The starting design is a 67-residue minibinder whose two helices lie across the strands of a PKD domain-containing protein from Gillisia marina.

Target: TTQDLTVIVTQDEPAVITPEEVNDGSTDNCGELIFSLDRDTFDKPGVYEVVLTATDASGNTSQATATITVKREGADPKQAHVVPTMLTRTSIAKVILPFNGRISEVHVMETETNNYKVFEGNKKNTMQIDIAPMKGTLLVKIIDAEGNVYMKKLIAL

Starting binder: MSREVRRLEERDEALWRRIARRLERAISDADDAAARGELTPAAIRRVDRLWDELVRARRRIRRLRRQ

Structure prediction before any mutation:
Amino acid sequence: TTQDLTVIVTQDEPAVITPEEVNDGSTDNCGELIFSLDRDTFDKPGVYEVVLTATDASGNTSQATATITVKREGADPKQAHVVPTMLTRTSIAKVILPFNGRISEVHVMETETNNYKVFEGNKKNTMQIDIAPMKGTLLVKIIDAEGNVYMKKLIAL
Amino acid sequence: MSREVRRLEERDEALWRRIARRLERAISDADDAAARGELTPAAIRRVDRLWDELVRARRRIRRLRRQ
């Protein structure tokens, strides 16, 4: 009477599941059941097995297992920014990841000329990049230490 | 340089520009969707695929220019 779930974890929010989600959404036709999980919170990607326990009014219990696949998604704007988005008087932009994010690499592609720069990350949540002498529309790929990828756009005038 | 090599370079340059425009639009669409809380894994994968295509097109162009 369980179902397997796929849930998403972010850097600032663990994935939280409820017994009702694991119980495939069914209601009990025979009376009142209380459902509980041996684990309901996940902060890292992976595949986990959880145990759903159903307890009836008499205290009898039954158990079933479910597989929880926890994935990390990249490219969430709350989690990555490049500022300013339009560079007019400077060639320096700032890359920003969430509080605990660590920058591993930043790639910049100049679309008009196909020029390409790679900046080695500083393993911190912010870093500056100097895109000179690039101009026009620049496409930016940010890779964090966990392999998450974020894509952004800049305009350099 | 042969006329055939020049034709291939011009074709790959056109392909580059087409992919670059698609990637720019895909990034903008993903940013807009994320602002509404509607960003999907499929949208992210599309951006990733387009980036990889652009890198491959870049490699072909640069190889042709060295000939």
């Amino acid at each position: 009477t369980t179902q397997d779930l796929t849930v998403i974890v972010t850097q600032d929010e663990p994935a939280v599941i409820t017994p009702e989600e694991v119980n495939d959404g069914s209601t009990d036709n025979c009376g009142e059941l209380i459902f509980s999980l041996d684990r309901d919170t996940f902060d890292k990607p992976g595949v986990y097995e959880v145990v759903l326990t159903a307890t009836d009014a008499s205290g009898n219990t039954s158990q079933a297992t479910a597989t929880i696949t926890v994935k990390r998604e990249g490219a969430d704007p709350k989690q990555a920014h490049v500022v300013p988005t339009m560079l007019t008087r400077t060639s320096i932009a700032k890359v920003i990841l969430p509080f605990n994010g660590r920058i591993s690499e930043v790639h910049v592609m100049e679309t008009e000329t196909n020029n390409y720069k790679v900046f080695e990350g500083n393993k911190k949540n912010t870093m500056q990049i100097d895109i000179a002498p690039m101009k026009g529309t620049l496409l930016v790929k940010i890779i964090d230490a966990e392999g998450n990828v974020y894509m952004k756009k800049l305009i350099a005038l | 340089m042969s006329r055939e090599v020049r034709r291939l370079e011009e074709r790959d340059e056109a392909l580059w520009r087409r992919i670059a425009r698609r990637l720019e639009r895909a990034i903008s669409d993903a940013d807009d969707a994320a602002a509404r809380g509607e960003l999907t894994p499929a949208a992210i994968r599309r951006v990733d695929r387009l980036w990889d295509e652009l890198v491959r097109a870049r490699r072909r162009i640069r190889r042709l220019r060295r000939q």

The binder's Trp51 sits among target His107, Met109, Tyr116, Leu139, Val140, Lys141 and Met151, while binder Glu24 and Asp31 form salt bridges with target Lys153 and Lys152. All structures and binding outcomes here are computational estimates, and none has been measured. Mutations are always in the binder, and each variant is made from and compared with the template, the best design so far.

Q: What follows from p.Asp52Ser and p.Leu54Met, both in helix 2?

A: Asp52 has no steady partner, and Leu54 rests on target Met109. The pair is predicted to weaken binding. Ser52 stays free and Met54 keeps the same partner, so the contacts leave this unexplained.

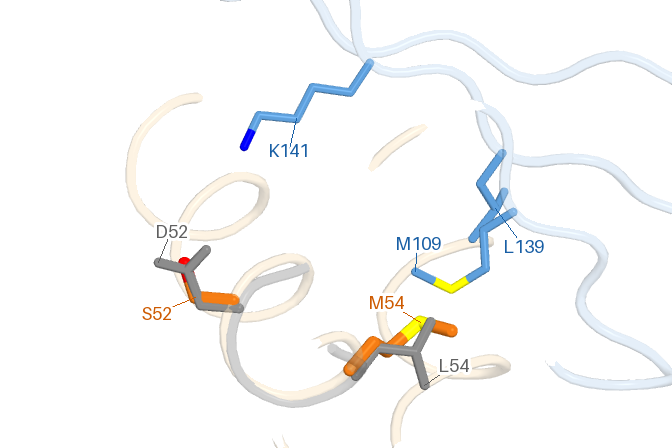
p.Leu54Met and p.Asp52Ser near target Met109, Leu139 and Lys141, with old side chains gray, new ones orange and target residues blue. The close-ups each come from a single predicted structure, whose polar contacts are dashed; a bond that most other predictions lack is treated as absent in the text.

Q: What does p.Leu39Val do in the loop between the helices?

A: Leu39 grazes target Ala75. The variant scores far above the template and replaces it. Val39 settles against target Pro77, and binder Arg62 gains hydrogen bonds to target Asn114. The shorter side chain probably seats the loop more snugly.

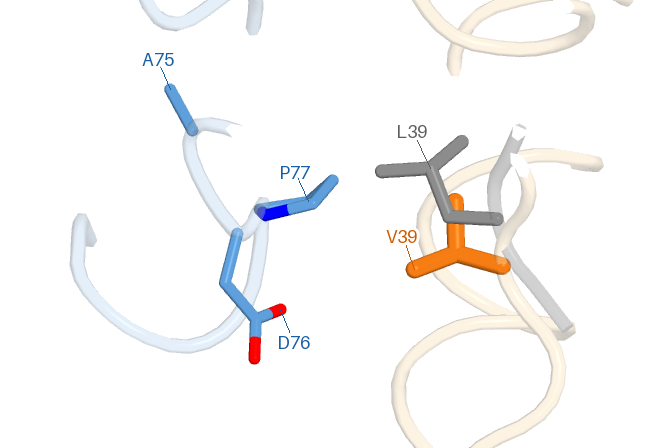
p.Leu39Val beside target Ala75, Asp76 and Pro77.

Q: How do p.Ala35Glu and p.Pro41Ile fare?

A: Ala35, in helix 1, has no lasting contact; Pro41, in helix 2, leans on target Glu73. The variant ranks better and becomes the template. Glu35 only brushes target Lys78, and Ile41 only brushes Glu73. Charge attraction to the lysine may help, but neither mutation is isolated.

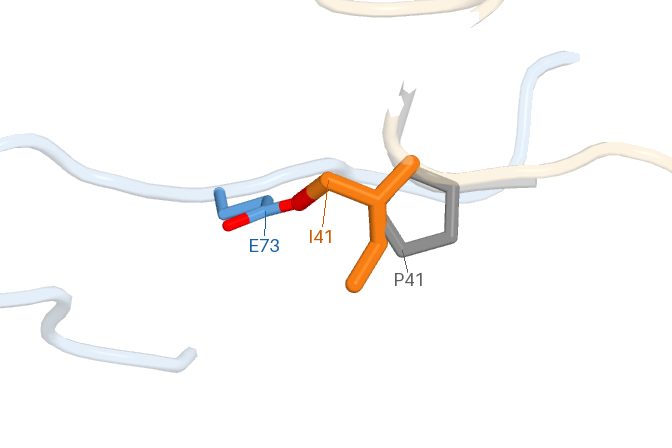
p.Pro41Ile beside target Glu73.

Q: What about p.Ala30Val with p.Ala34Tyr in helix 1?

A: Ala30 skims target Pro77, while Ala34 lies against it and target Lys78. Affinity is expected to fall sharply. Val30 has no steady contact, Tyr34 just reaches Lys78, and binder Val39 loses Pro77. Added bulk at either position may push this end away.

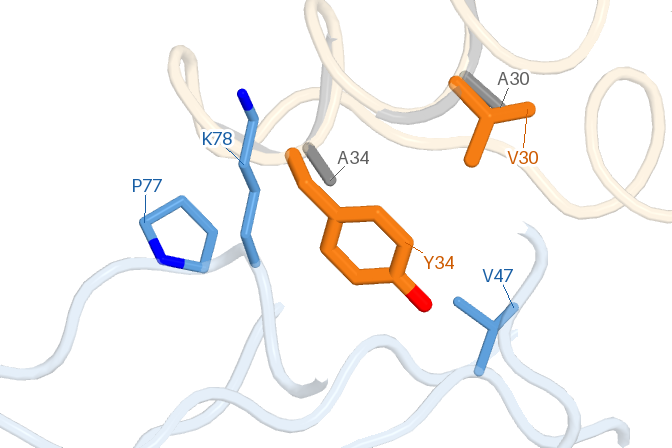
p.Ala34Tyr and p.Ala30Val near target Pro77 and Lys78, with the old binder laid onto the new pose.

Q: What happens with p.Ile27Pro and p.Ala34Gly?

A: Ile27 meets target Met151 and Lys152, and Ala34 meets target Pro77 and Lys78. The variant ranks far worse, and the prediction cannot place it reliably. Proline lacks a backbone amide hydrogen and plausibly disrupts the middle of helix 1.

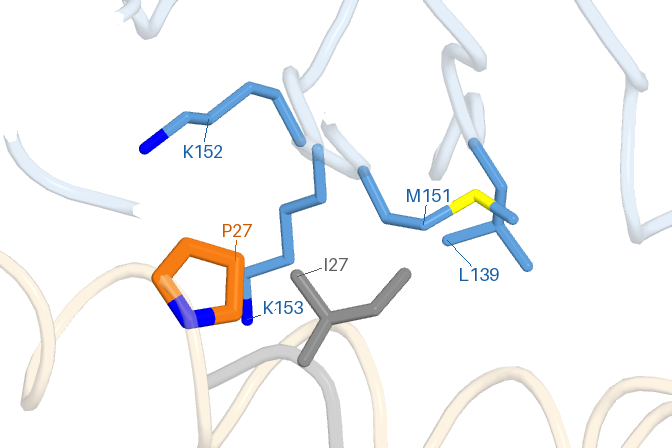
p.Ile27Pro near target Leu139, Met151 and Lys152, with the variant laid onto the earlier pose.

Q: Does p.Ile41Arg matter?

A: Ile41 makes glancing contact with target Glu73. The variant scores about level with the template, which stays. Arg41 forms a salt bridge with Glu73, but at this edge the pairing may only repay the water it displaces.

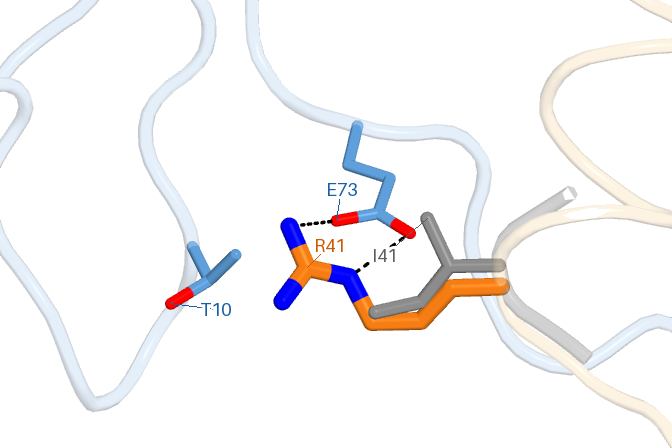
p.Ile41Arg near target Thr10 and Glu73.

Q: What comes of p.Trp16Phe and p.Val47Arg?

A: Trp16, in helix 1, covers target Met109, Thr111 and Asn114 and hydrogen-bonds to the Thr111 backbone. Val47, in helix 2, touches target Met151. The pair is predicted to strengthen binding and is carried forward.

Phe16 keeps all three neighbours without the hydrogen bond. Arg47 retains Met151 and bonds to the backbone of target Val149. Binder Ile27 gains target Leu139, while binder Glu24 loses target Thr137 and binder Ser28 loses target Lys153. Arginine's greasy stem and polar tip may suit this strand, though either mutation could be responsible.

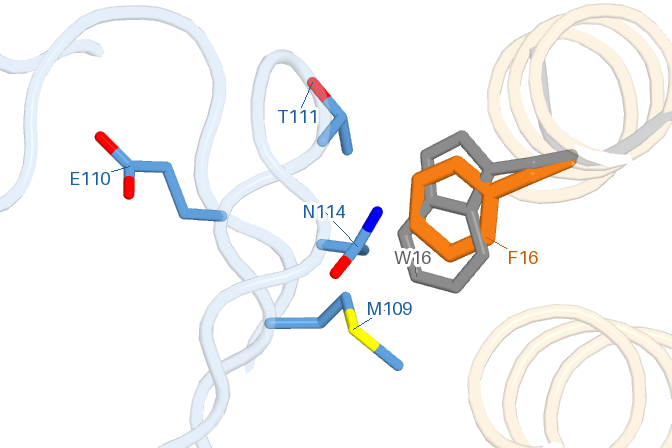
p.Trp16Phe near target Met109, Thr111 and Asn114, with the old binder laid onto the new pose.

Q: And p.Asp31Ser with p.Ala34Met?

A: Asp31 pairs with target Lys152, and Ala34 adjoins target Pro77 and Lys78. Predicted binding hardly changes, so the template stands. The pose shifts: Ser31 hydrogen-bonds to Lys152, Met34 reaches target Gln79, and binder Val39 and Ile44 leave Pro77. The new contacts may offset those lost.

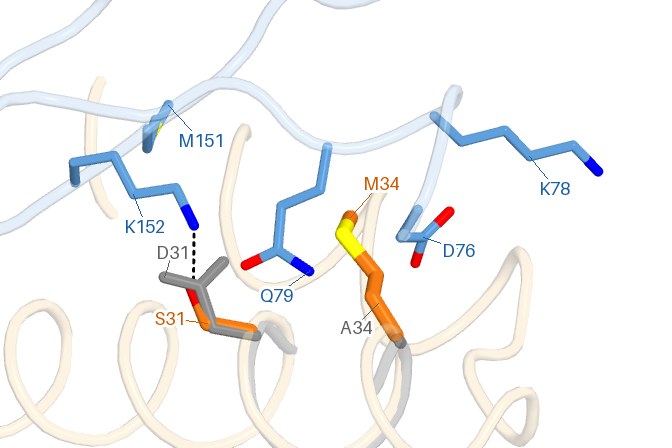
p.Ala34Met and p.Asp31Ser near target Lys78, Gln79 and Lys152, with the old binder laid onto the new pose.

Q: How does the binder take p.Phe16Met and p.Arg58Gly?

A: Phe16 touches target Met109, Thr111 and Asn114. Arg58, in helix 2, lies along target Met109, Asn114 and Tyr116 and bonds to the Asn114 backbone. The pair is expected to reduce affinity. Met16 moves to target Thr113 and Asn114, and Gly58 scarcely reaches Asn114. Binder Leu54 gains a backbone bond to Asn114, but binder Arg62 loses target Asn115. Uncovering Met109 is one likely cost.

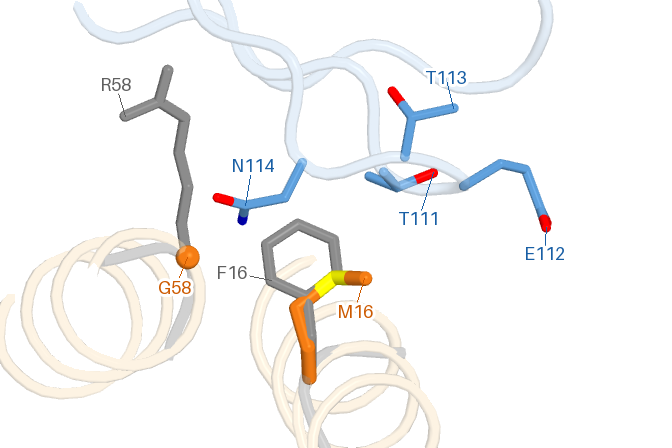
p.Phe16Met and p.Arg58Gly near target Thr111, Thr113 and Asn114, with the old binder laid onto the new pose.

Q: What is the effect of p.Arg59Leu and p.Arg62Thr, late in helix 2?

A: Arg59 has no steady partner, whereas Arg62 hydrogen-bonds to target Asn114 and Asn115. The variant ranks about the same and is not kept. Neither new residue holds the target, suggesting that those peripheral bonds contribute little.

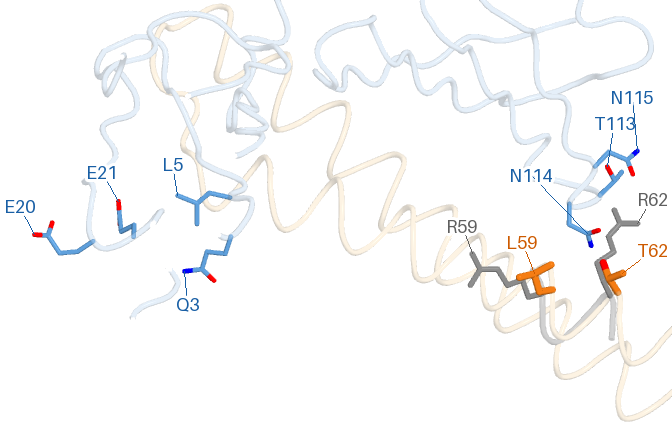
p.Arg62Thr and p.Arg59Leu, with target Glu20, Glu21, Asn114 and Asn115.

Q: What does p.Arg59Gln do alone?

A: Arg59 has no lasting hold on the target. Expected affinity is essentially unchanged, as is the template. Gln59 is equally unengaged, so the position seems permissive.

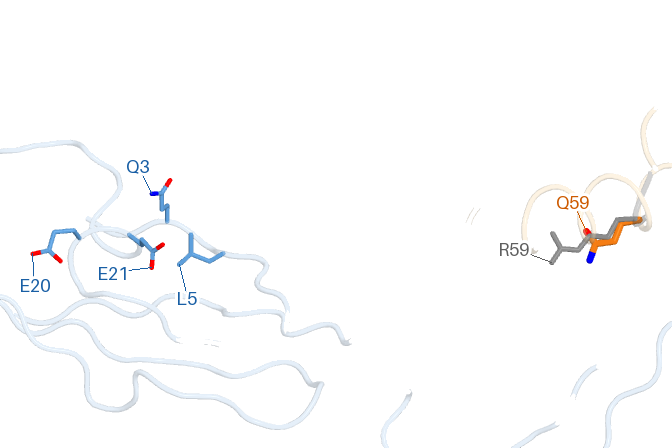
p.Arg59Gln, with target Gln3, Leu5, Glu20 and Glu21.

Q: Where do p.Arg47Trp and p.Gln67Lys lead?

A: Arg47 engages the target's Val149 backbone and Met151; terminal Gln67 is free. The variant scores far below the template. Lys67 stays free, while Trp47 lies on target Tyr150 and Met151 without the hydrogen bond. Binder Ile27, Ile44 and Trp51 lose target Leu139, Pro77 and Val140 respectively, so the rigid ring may wedge the surfaces apart.

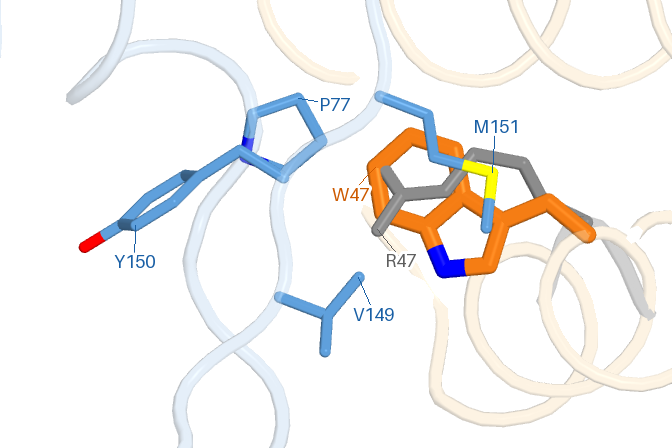
p.Arg47Trp near target Val149, Tyr150 and Met151, with the old binder laid onto the new pose.

Q: How about p.Ile27Tyr with p.Arg45Gln?

A: Ile27 nestles among target Leu139, Met151 and Lys152, and Arg45, in helix 2, forms a salt bridge with target Glu73. Binding is predicted to weaken greatly. Tyr27 bonds to the Met151 backbone but gives up Leu139, and Gln45 loses Glu73. The binder also lets go of target Pro77 and Val140. Crowding, the lost charge pair, or both could explain it.

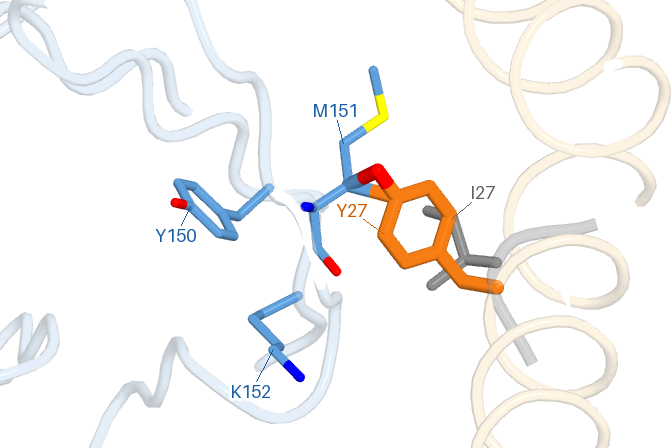
p.Ile27Tyr near target Tyr150, Met151 and Lys152, with the old binder laid onto the new pose.

Q: What does p.Ala34Gly do by itself?

A: Ala34 sits against target Pro77 and Lys78. The variant ranks alongside the template without displacing it. Gly34 lightly touches target Asp76 and Lys78. The methyl group appears dispensable, which points to p.Ile27Pro as the trouble in the earlier pairing.

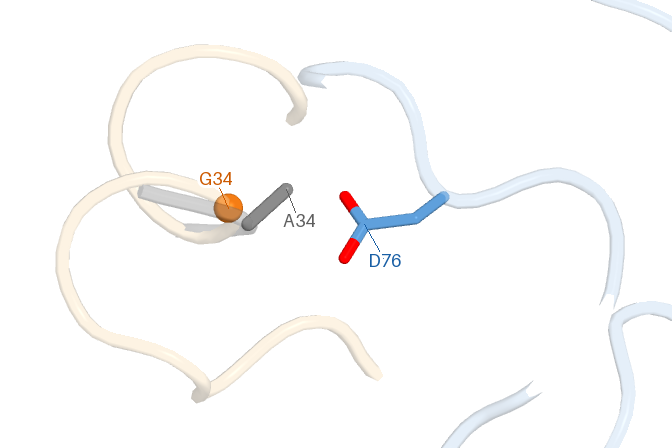
p.Ala34Gly near target Asp76, with the old binder laid onto the new pose.

Q: What results from p.Leu23Phe and p.Glu24Asp in helix 1?

A: Both old residues contact target Leu139, and Glu24 also pairs with target Lys153. The variant ranks far worse, with no dependable binding pose. Phenylalanine may be too large, or aspartate too short to reach the lysine.

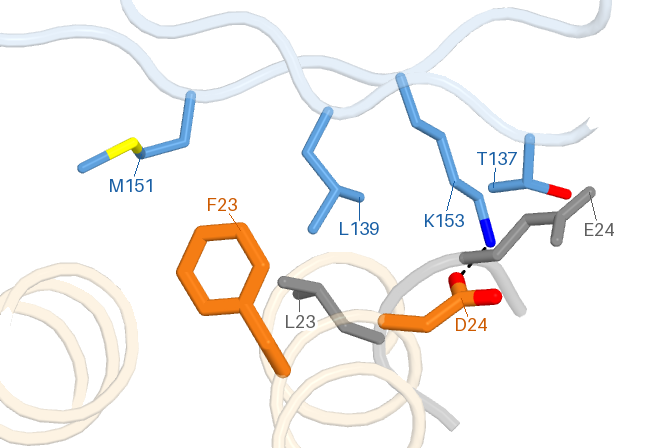
p.Glu24Asp and p.Leu23Phe near target Thr137, Leu139, Met151 and Lys153.

Q: Do p.Arg56Leu and p.Arg62Tyr make a difference?

A: Arg56, in helix 2, is unpartnered; Arg62 bonds to target Asn114 and Asn115. The variant scores much like the template, which remains. Leu56 stays unpartnered, and Tyr62 bonds to both asparagines but not the backbone, consistent with a tolerant edge.

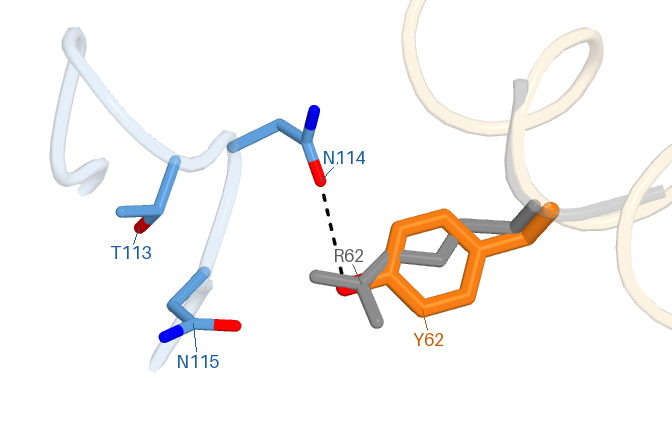
p.Arg62Tyr beside target Thr113, Asn114 and Asn115.

Q: What does p.Arg17Asn bring to helix 1?

A: Arg17 hydrogen-bonds to the backbone of target Glu112. Predicted affinity holds steady, and the mutation is not adopted. Asn17 merely grazes target Thr111, while binder Ile41 picks up target Thr10. The lost bond was probably worth little.

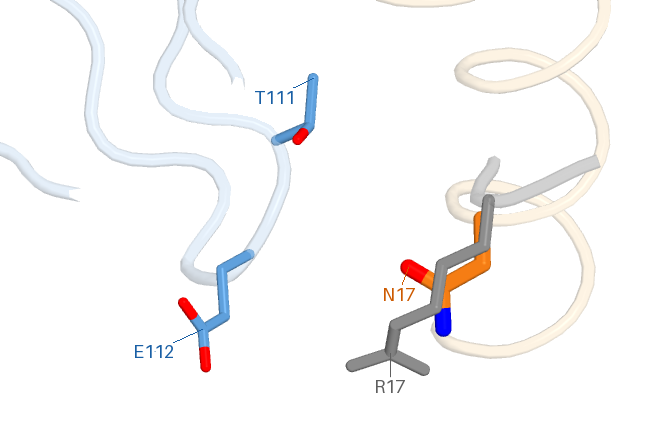
p.Arg17Asn beside target Thr111 and Glu112.

The best design carries p.Trp16Phe, p.Ala35Glu, p.Leu39Val, p.Pro41Ile and p.Val47Arg. It ranks far better than the start, with a confidently predicted interface.

Final binder: MSREVRRLEERDEALFRRIARRLERAISDADDAAERGEVTIAAIRRRDRLWDELVRARRRIRRLRRQ

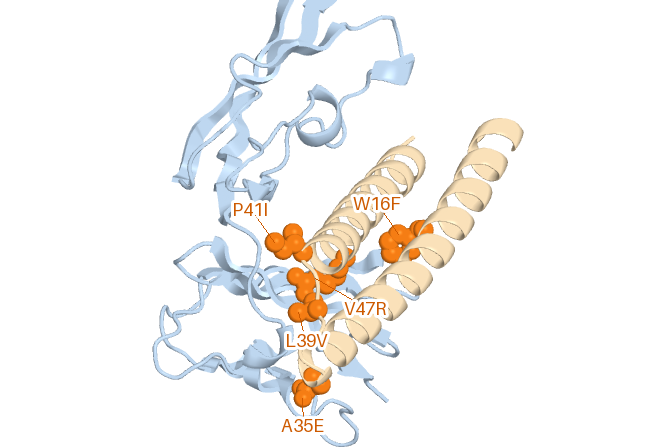
The final complex, with the target pale blue, the binder pale orange and side chains that differ from the start as orange spheres.

The predictions favor a close nonpolar fit over target Met109, Leu139 and Met151, supplied by binder Phe16, Leu23, Ile27, Leu54 and the unvaried Trp51. Valine at binder position 39, against target Pro77, gives the only gain traced to a single mutation. Around this core, they favor keeping binder Glu24 opposite target Lys153, Arg45 opposite target Glu73, Arg47 at the target's Val149 backbone and Arg58 along target Asn114 and Tyr116, although each was changed only alongside another residue.

Binder positions 17, 31, 41, 56, 59 and 62 tolerate the substitutions tried, and position 34 accepts glycine or, with a shifted pose, methionine. The predictions argue against proline at binder position 27 and, on evidence from paired mutations, against aromatic rings at 23, 27 and 47, or enlarging 30 and 34 together.